The target, a VTC domain-containing protein from Prevotellaceae: MTTINNILGTFAPITLEQMSSVKLMNRTDTKFVTNMAKLRLLLQMAQADYDVQEIDGERNPEYDTTYFDTYNFDMYNQHQWNHTNRQKIRFRTYCVSGLQFMEVKTKNNHGRTKKKRIEVSHMDVTEQQCRLFLGRHLRYDVDTLQPALNNHFRRITLVNKAKTERLTIDQQLCFHNLISGVNKQMDNLVIIELKRDGLIYSPILHMLRQLRIHPHGFSKYSIGSALTNPQLQVNRFKCKLIEIGKLVNNS

The starting design, a 94-residue minibinder: DEALLRDFERRLRRISRKYRRRSRRAPRGLRDAVDARGQFEAIRLARKHFRKNSDPEFIRRVTRLLVEDAKLYRPKMKRRFKWLFGVFIQDMDD

A model of the two together, with the target as the first chain:
Amino acid sequence: MTTINNILGTFAPITLEQMSSVKLMNRTDTKFVTNMAKLRLLLQMAQADYDVQEIDGERNPEYDTTYFDTYNFDMYNQHQWNHTNRQKIRFRTYCVSGLQFMEVKTKNNHGRTKKKRIEVSHMDVTEQQCRLFLGRHLRYDVDTLQPALNNHFRRITLVNKAKTERLTIDQQLCFHNLISGVNKQMDNLVIIELKRDGLIYSPILHMLRQLRIHPHGFSKYSIGSALTNPQLQVNRFKCKLIEIGKLVNNS
Amino acid sequence: DEALLRDFERRLRRISRKYRRRSRRAPRGLRDAVDARGQFEAIRLARKHFRKNSDPEFIRRVTRLLVEDAKLYRPKMKRRFKWLFGVFIQDMDD
Repeated sequence: MTTINNILGTFAPITLEQMSSVKLMNRTDTKFVTNMAKLRLLLQMAQADYDVQEIDGERNPEYDTTYFDTYNFDMYNQHQWNHTNRQKIRFRTYCVSGLQFMEVKTKNNHGRTKKKRIEVSHMDVTEQQCRLFLGRHLRYDVDTLQPALNNHFRRITLVNKAKTERLTIDQQLCFHNLISGVNKQMDNLVIIELKRDGLIYSPILHMLRQLRIHPHGFSKYSIGSALTNPQLQVNRFKCKLIEIGKLVNNS
Repeated sequence: DEALLRDFERRLRRISRKYRRRSRRAPRGLRDAVDARGQFEAIRLARKHFRKNSDPEFIRRVTRLLVEDAKLYRPKMKRRFKWLFGVFIQDMDD
């Protein structure tokens, strides 16, 4: 059996300098959900057209994320009800380097996302620098926030040879709900995000179609919470949860 | 733009000299914090220049200068810069 690491070893690496030249205009983001078996096939198909990000020898680095929400789960509920102008807050650790950031992500009425972050040395929203940052960027009171969901995963980053798109592939996801105490290992779940400049040609789209991997929205916080906290309403995620179950169980 | 690139290089050298001197004079336990501040200022400078010129070739040339400057740090901090700049690249997409 060919492992993901063995397949990644066949890719040419791309440097930070080369990656920095990828276009930054008019990004279109498309998400896909699939399984590990299809990912192995996809990577074998993509080898000739894509380079893999390698930083300090690492091609599939680990990320650790802790999402915060209000005690009433306001951020979860706004997403569950598909409200506009919604926000997420998280601490993210880049595990290889130990770099840690507190991030606020805001999605507006036009579907555009703004992300603001500061570097932190530990996970504490009440620290003075965090309070000042959140006061400027978050509409929720810091003192109403609690840690809600932890998510660990690995990320592969690919750039096409023409350097017109970026593809991220998240796999080996594990959720730990910090309120319910429930753990959920999603070893077979793969999340792919394609970022490209508008409607330009993307070689990966043909490969995705051949493997029957179709666009599918996915929020790690929302879906991870729905899978691990039985007290939350899931009505608007029900179809997504069923589709994810089929993909994970039928591989 | 060659003039904008020369301005970036001049300002980067100024930042580099300032924080390298501070780092050498700092108590051993504080050297990482001083180096991290210098790296933050270098990326902040790059971000300001990218707002003035978003051409991919200009960005690549600025990035080359940043990578060369990072070689002046101790190995631990050179590795930190690579990961930090990787995070910054993701922000440029947003």

The site has two main parts. The binder's third helix lies against a target helix bearing Leu16, Glu17, Ser20 and Ser21. Its fourth helix reaches from there across the target's strands, where Ile55, Tyr94, Leu99 and Phe101 offer a hydrophobic surface, with the charged Arg27, Asp56, Arg117, Glu119 and Arg166 nearby.

All structures and binding effects here come from computational prediction, not laboratory measurement. Each candidate is made from the best design so far, the baseline, and compared with it.

Q: What does Phe40→Arg do to the binder's predicted affinity for the target?

A: It raises it. Phe40, in the binder's second helix, has no stable contact with the target, whereas arginine forms a salt bridge with target Glu119. The new charge pair apparently outweighs the loss of one between binder Asp93 and target Arg27. This candidate becomes the baseline.

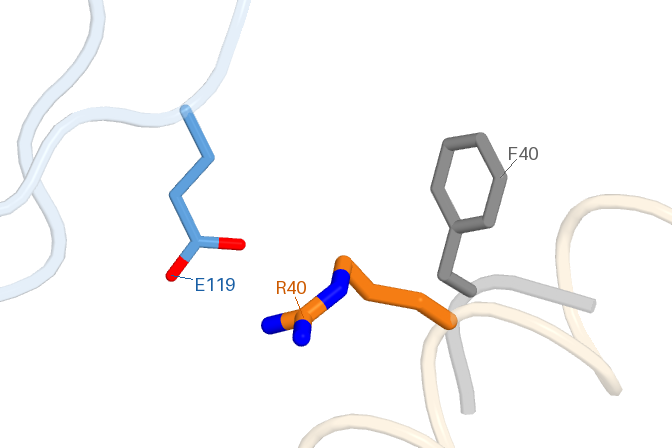
Phe40→Arg beside target Glu119, with the old side chain in gray, the new one in orange and the target's residues in blue. Dashes in these pictures mark polar contacts in a single prediction; the text goes by what most predictions agree on, which may be fewer bonds.

Q: Is predicted binding lost with Ser54→Pro?

A: No, it is preserved. Ser54, in a binder loop, makes a backbone hydrogen bond to target Lys23, while proline only grazes that residue. The bond seems to contribute little, and the baseline stays as it is.

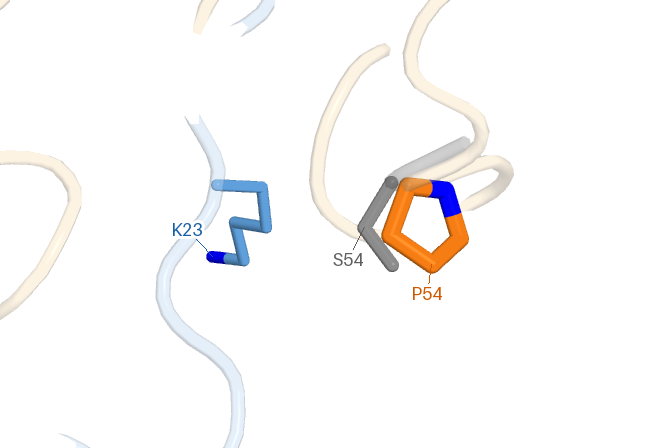
Ser54→Pro beside target Lys23.

Q: Does the Arg40→Tyr + Phe85→Lys candidate outperform the baseline in modelled binding?

A: No, it underperforms by a wide margin. In the baseline, Arg40 pairs with target Glu119, and Phe85 in the fourth helix rests on target Leu16 and Ser20. The candidate cannot be placed reliably on the target, so its contacts are unknown. Removing a charge pair and putting a charge against a hydrophobic residue could each be to blame.

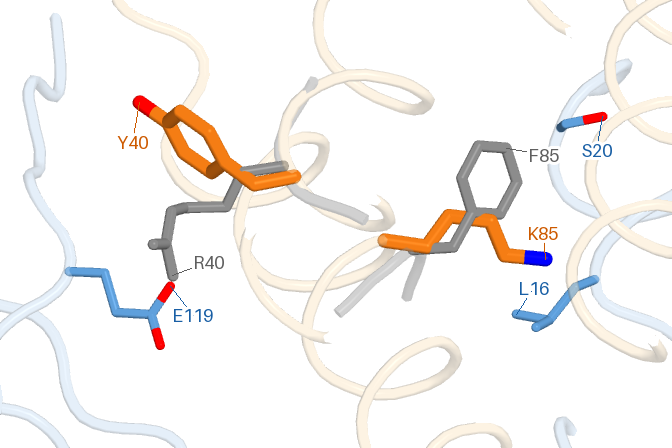
Arg40→Tyr + Phe85→Lys laid onto the earlier design's pose, with target Leu16, Ser20 and Glu119.

Q: Ile59→His would impair predicted recognition of the target. True?

A: Not true; recognition is predicted to improve. Ile59, in the third helix, sits against target Ser20, which histidine only brushes. Meanwhile, target Leu16 gains a contact with binder Thr63 and loses one with binder Ile89. These contacts do not clearly explain the gain. His59 is carried forward.

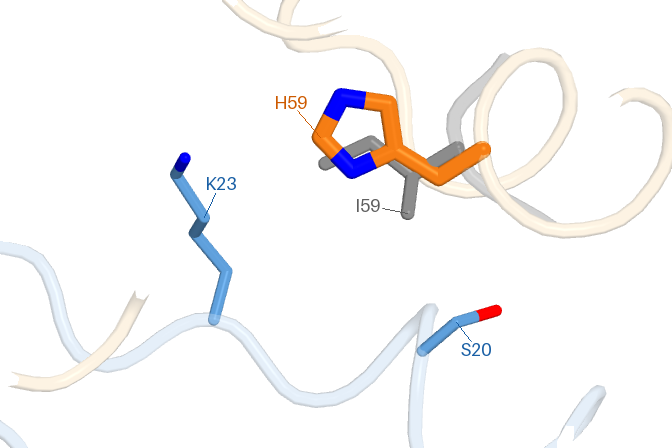
Ile59→His with target Ser20 and Lys23.

Q: Does Thr63→His + Val87→Trp sacrifice computed binding strength?

A: Yes, a great deal of it. Thr63, in the third helix, fits against target Leu16, Glu17 and Ser20 and hydrogen-bonds to the serine. Val87, in the fourth, nestles among target Tyr94, Phe101 and Arg117. No trustworthy binding arrangement emerges for the candidate. Both replacements are bulkier and may crowd snug positions, though their effects cannot be separated.

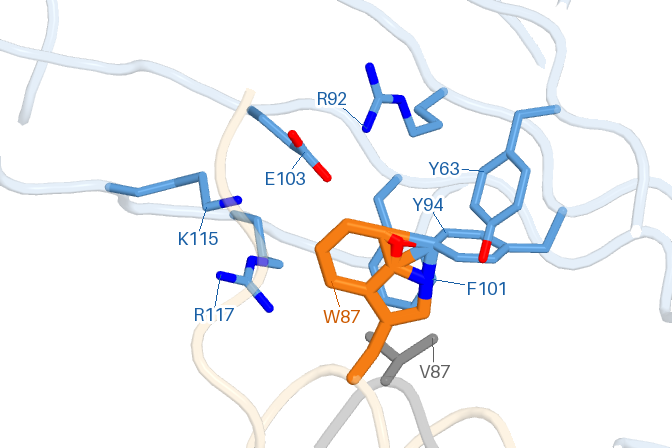
Val87→Trp among target residues including Tyr94, Phe101 and Arg117.

Q: What does Trp83→Met do to the binder's expected affinity?

A: It lowers it. Trp83, in the fourth helix, spreads across target Ile55, Glu58, Pro61, Val96 and Ser97. Methionine keeps Ile55 and Ser97 and reaches target Tyr94, but lets go of the rest. Binder Arg79 also loses its salt bridge with target Asp56. A slim, flexible chain probably cannot cover this surface as a broad ring does.

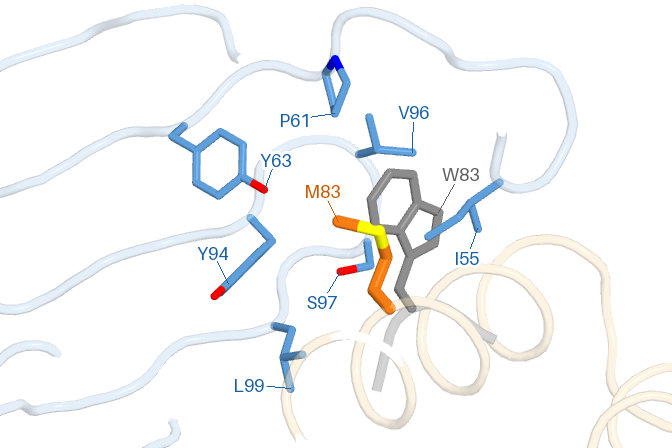
Trp83→Met among target residues including Ile55, Pro61, Tyr94, Val96 and Ser97.

Q: Is modelled binding lost with Arg60→Glu?

A: No, it holds steady. Arg60, in the third helix, only skims target Glu17, Ser20 and Ser21, while glutamate settles against Glu17. Binder Arg64 loses its packing and salt bridge with that same residue, and binder Val67 gains contact with target Leu16. The gains and losses may cancel, and the change is not kept.

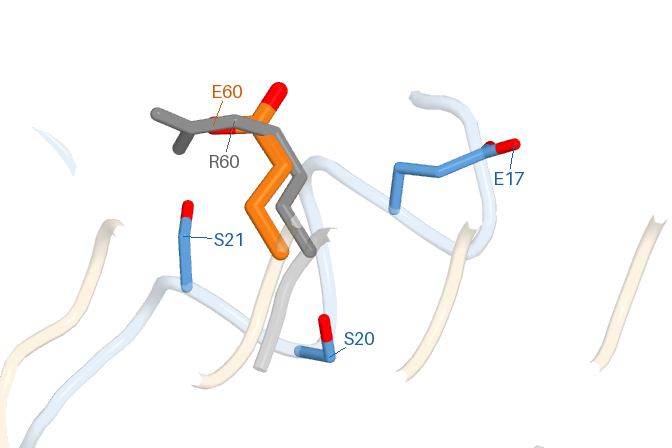
Arg60→Glu with target Glu17, Ser20 and Ser21.

Q: Does the Arg80→Lys + Met92→Leu candidate outperform the baseline in predicted binding?

A: No, it falls far short. Both positions are in the fourth helix, where Arg80 lies against target Leu99 and pairs with target Glu119, and Met92 hardly meets target Ser20. The candidate's placement is too uncertain to read contacts from. Lysine keeps the charge but lacks arginine's reach and flat hydrogen-bonding tip, which may matter, although Leu92 could also contribute.

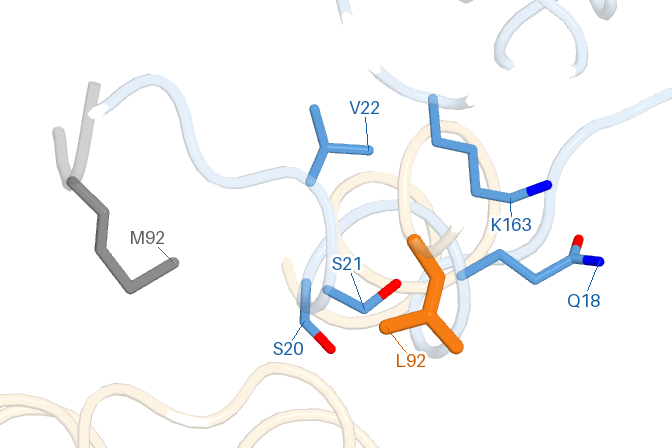
Met92→Leu laid onto the earlier design's pose, with target residues including Ser20, Ser21 and Val22.

Q: Phe85→Glu would impair modelled recognition of the target. True?

A: True, and the predicted damage is severe. Binder Phe85 leans on target Leu16 in the baseline, and with glutamate there is no dependable picture of the complex. Together with the earlier candidate containing Lys85, this suggests that a charge is a poor substitute for a hydrophobic side chain here.

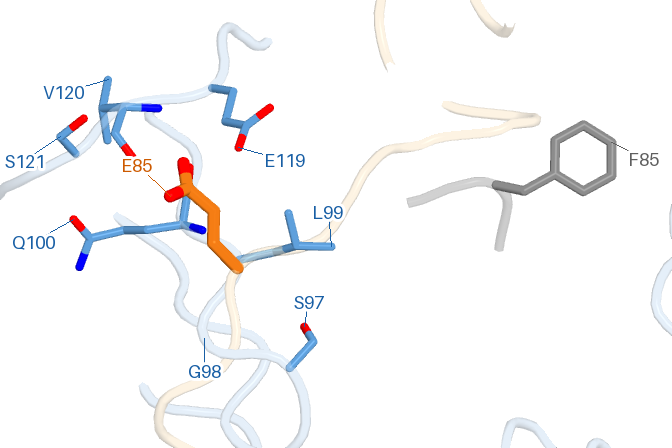
Phe85→Glu laid onto the earlier design's pose, with target residues including Ser97, Leu99 and Glu119.

Q: Does Arg80→Ser sacrifice predicted binding strength?

A: Yes, it drops sharply. Serine makes no lasting contact with the target, so arginine's packing against target Leu99 and salt bridge with target Glu119 both disappear. Binder Asp93 also loses its backbone hydrogen bond to target Arg27. This single change suggests that position 80 needs length, positive charge or both.

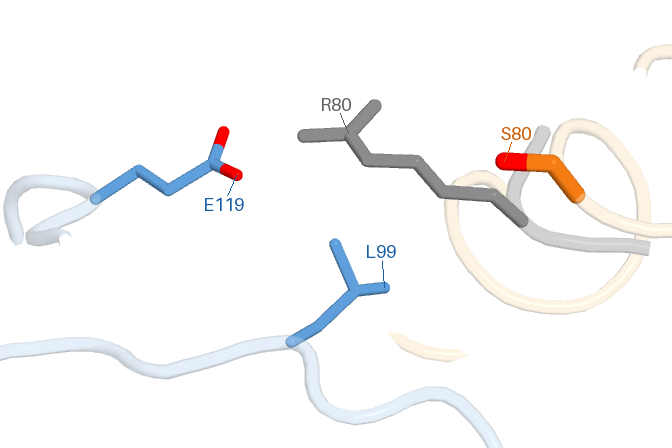
Arg80→Ser with target Leu99 and Glu119.

Q: What does Arg64→Lys + Arg80→Phe do to computed affinity?

A: It lowers it greatly. Arg64, in the third helix, forms a salt bridge with target Glu17, which lysine scarcely reaches. Phe80 still meets target Leu99 but cannot pair with Glu119. The binder shifts, and its Val87 parts from target Arg117. Since the Arg64 bridge also disappears with Arg60→Glu at no evident cost, position 80 is the likelier cause, though this pair cannot prove it.

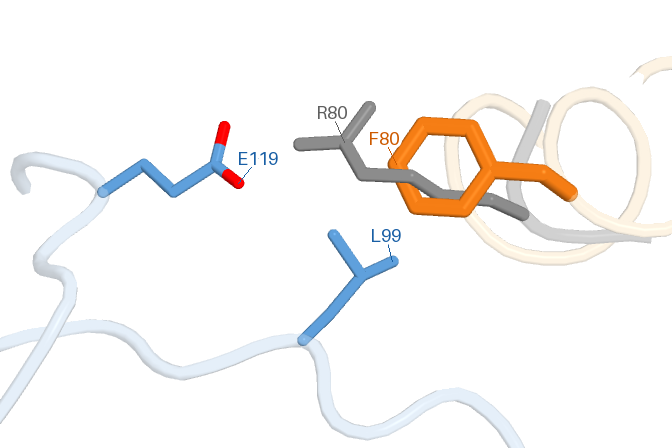
Arg80→Phe with target Leu99 and Glu119.

Q: Is predicted binding lost with Arg60→Gln + Trp83→Ile?

A: Yes, it declines. Gln60 replaces arginine's glancing contacts with packing against target Glu17 and Ser21 and a hydrogen bond to the latter, and binder Pro56 gains target Lys23. Ile83 meets target Ile55, Tyr94, Ser97 and Leu99 but gives up Glu58, Pro61 and Val96. Methionine gives up the same residues, so the missing tryptophan ring is a plausible explanation.

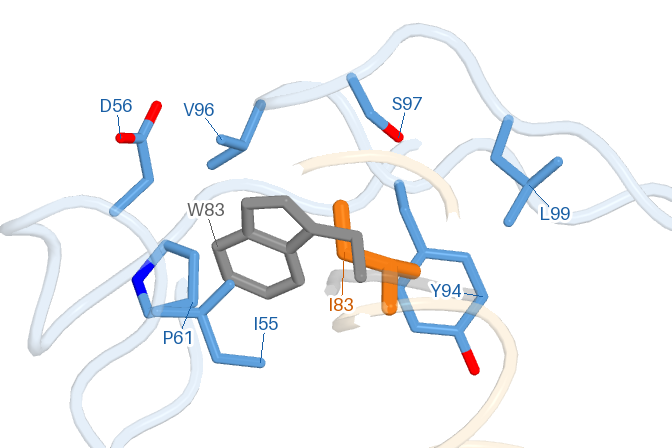
Trp83→Ile among target residues including Ile55, Tyr94, Ser97 and Leu99.

Q: Does the Thr63→Leu candidate outperform the baseline in computed binding?

A: No, it does far worse. Leucine still touches target Ser20 but loses threonine's hydrogen bond to it, along with the contacts to target Leu16 and Glu17. Binder Pro56 and Leu84 also come away from target Ser21 and Leu99, respectively. A small side chain with a hydroxyl probably lets the helices sit close, which also fits the earlier candidate containing His63.

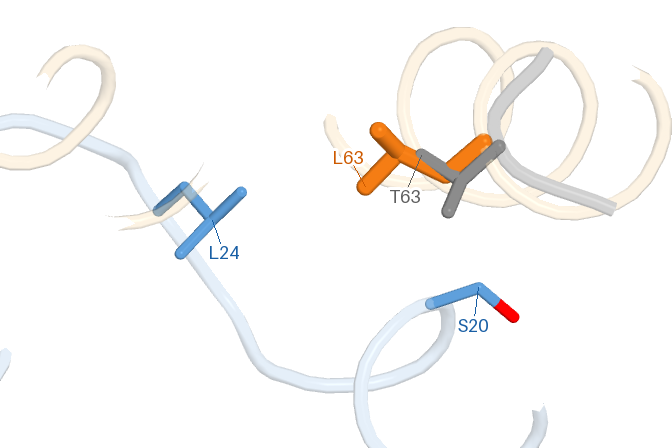
Thr63→Leu with target Ser20 and Leu24, the old binder laid onto the new pose.

Q: His59→Arg would impair predicted recognition of the target. True?

A: Not true; recognition is expected to stay steady. Binder His59 lightly touches target Ser20, and arginine makes similarly faint contact with target Ser20 and Val22. This position seems to accept either polar side chain, and the baseline keeps histidine.

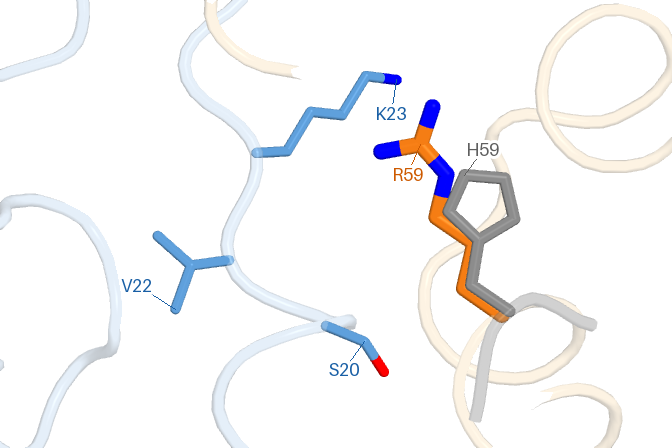
His59→Arg with target Ser20, Val22 and Lys23.

Q: Does Leu84→Phe + Asp94→Pro sacrifice modelled binding strength?

A: Yes, it weakens. In the fourth helix, Phe84 meets target Leu99 and Phe101 just as leucine does. At the binder's end, proline trades Asp94's salt bridges with target Arg27 and Lys115 for contact with target Met25. Binder Asp93 swaps its backbone hydrogen bond to Arg27 for a salt bridge, and binder His59 gains target Lys23. Either the lost terminal side-chain charge or the bulkier ring could account for the decline.

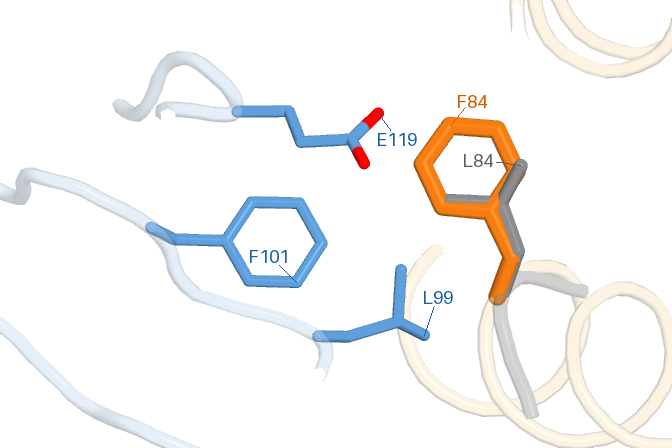
Leu84→Phe with target Leu99, Phe101 and Glu119.

Q: What does Lys82→Leu do to the binder's predicted affinity?

A: It raises it. Lys82, in the fourth helix, lies against target Leu16, and leucine keeps that contact while adding target Asp56. Binder Lys78 now forms a salt bridge with Asp56, and binder Arg79 settles on target Val96 and Ser97, although binder Asp93 leaves target Leu24. A nonpolar partner probably suits Leu16 better and may help seat this stretch of helix. Leu82 joins the baseline.

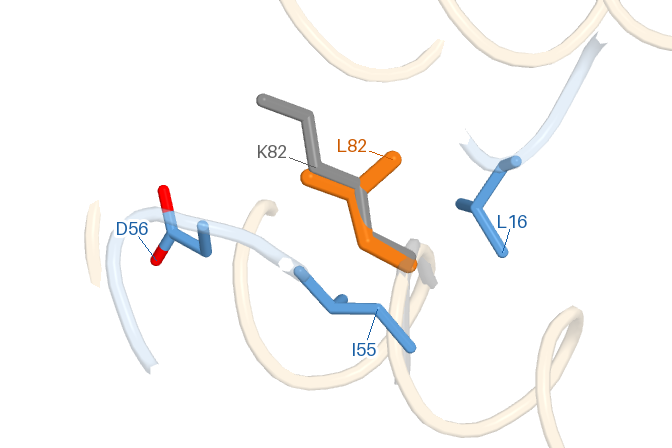
Lys82→Leu with target Leu16, Ile55 and Asp56.

Q: Is computed binding lost with Phe85→Ile + Asp93→Gln?

A: No, it improves. Ile85 preserves the hydrophobic contact with target Leu16. At the end of the fourth helix, Gln93 replaces aspartate's salt bridge to target Arg166 with a hydrogen bond and keeps the backbone bond to target Arg27. It also bonds to the backbone of target Met19 and Val22, plausibly because an amide can donate hydrogen bonds where a carboxylate cannot.

Elsewhere, binder Ile89 regains target Leu16, while binder Arg64 loses its salt bridge with target Glu17 and binder Gln90 its hydrogen bond to target Tyr94. Neither change can be credited alone, and both are kept.

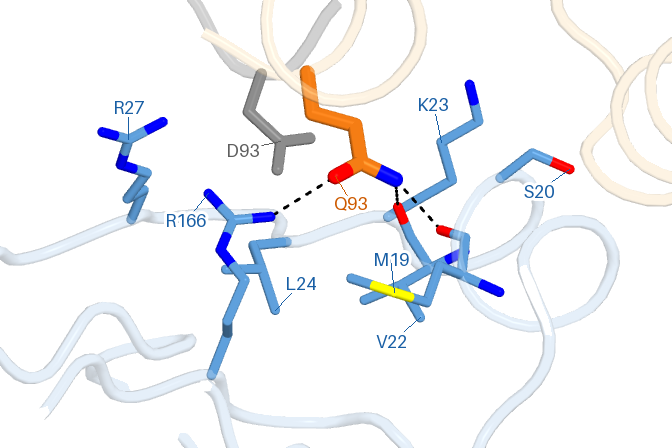
Asp93→Gln among target residues including Met19, Val22, Arg27 and Arg166.

That candidate is the best of the series. It carries Phe40→Arg + Ile59→His + Lys82→Leu + Phe85→Ile + Asp93→Gln, has a confidently modelled interface and is predicted to bind far better than the start.

Its sequence: DEALLRDFERRLRRISRKYRRRSRRAPRGLRDAVDARGQREAIRLARKHFRKNSDPEFHRRVTRLLVEDAKLYRPKMKRRFLWLIGVFIQDMQD

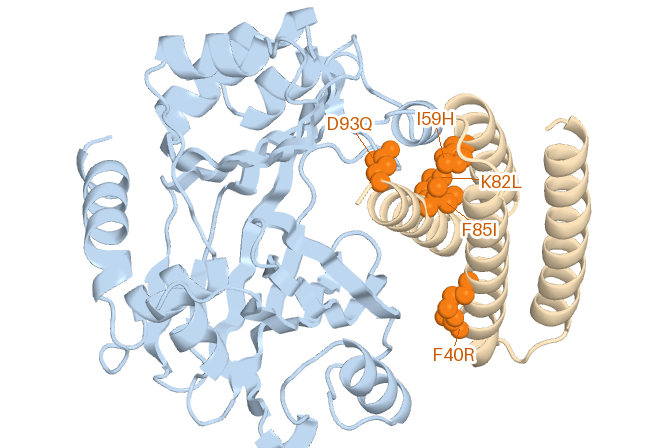
The whole final complex, with the target in pale blue, the binder in pale orange and the side chains that differ from the start as orange spheres.

Against this target, the predictions favor a hydrophobic face on the binder's fourth helix. The broad ring of Trp83 covers the surface around target Ile55, Pro61 and Val96, while binder Leu84 and Val87 lie over target Leu99, Tyr94 and Phe101. Nonpolar residues at binder positions 82 and 85 meet target Leu16.

Around that face, they favor arginines at binder positions 40 and 80 to pair with target Glu119, and a compact threonine at 63 to hydrogen-bond with target Ser20. Glutamine at binder position 93 and aspartate at 94 also look useful, though the evidence comes only from paired changes. Binder positions 54 and 60 tolerate the single changes tried, and 59 does better with histidine or arginine than with isoleucine.

In the binder, the predictions argue against a charge at 85, added bulk at 63, a smaller side chain at 83 and giving up the arginine at 80.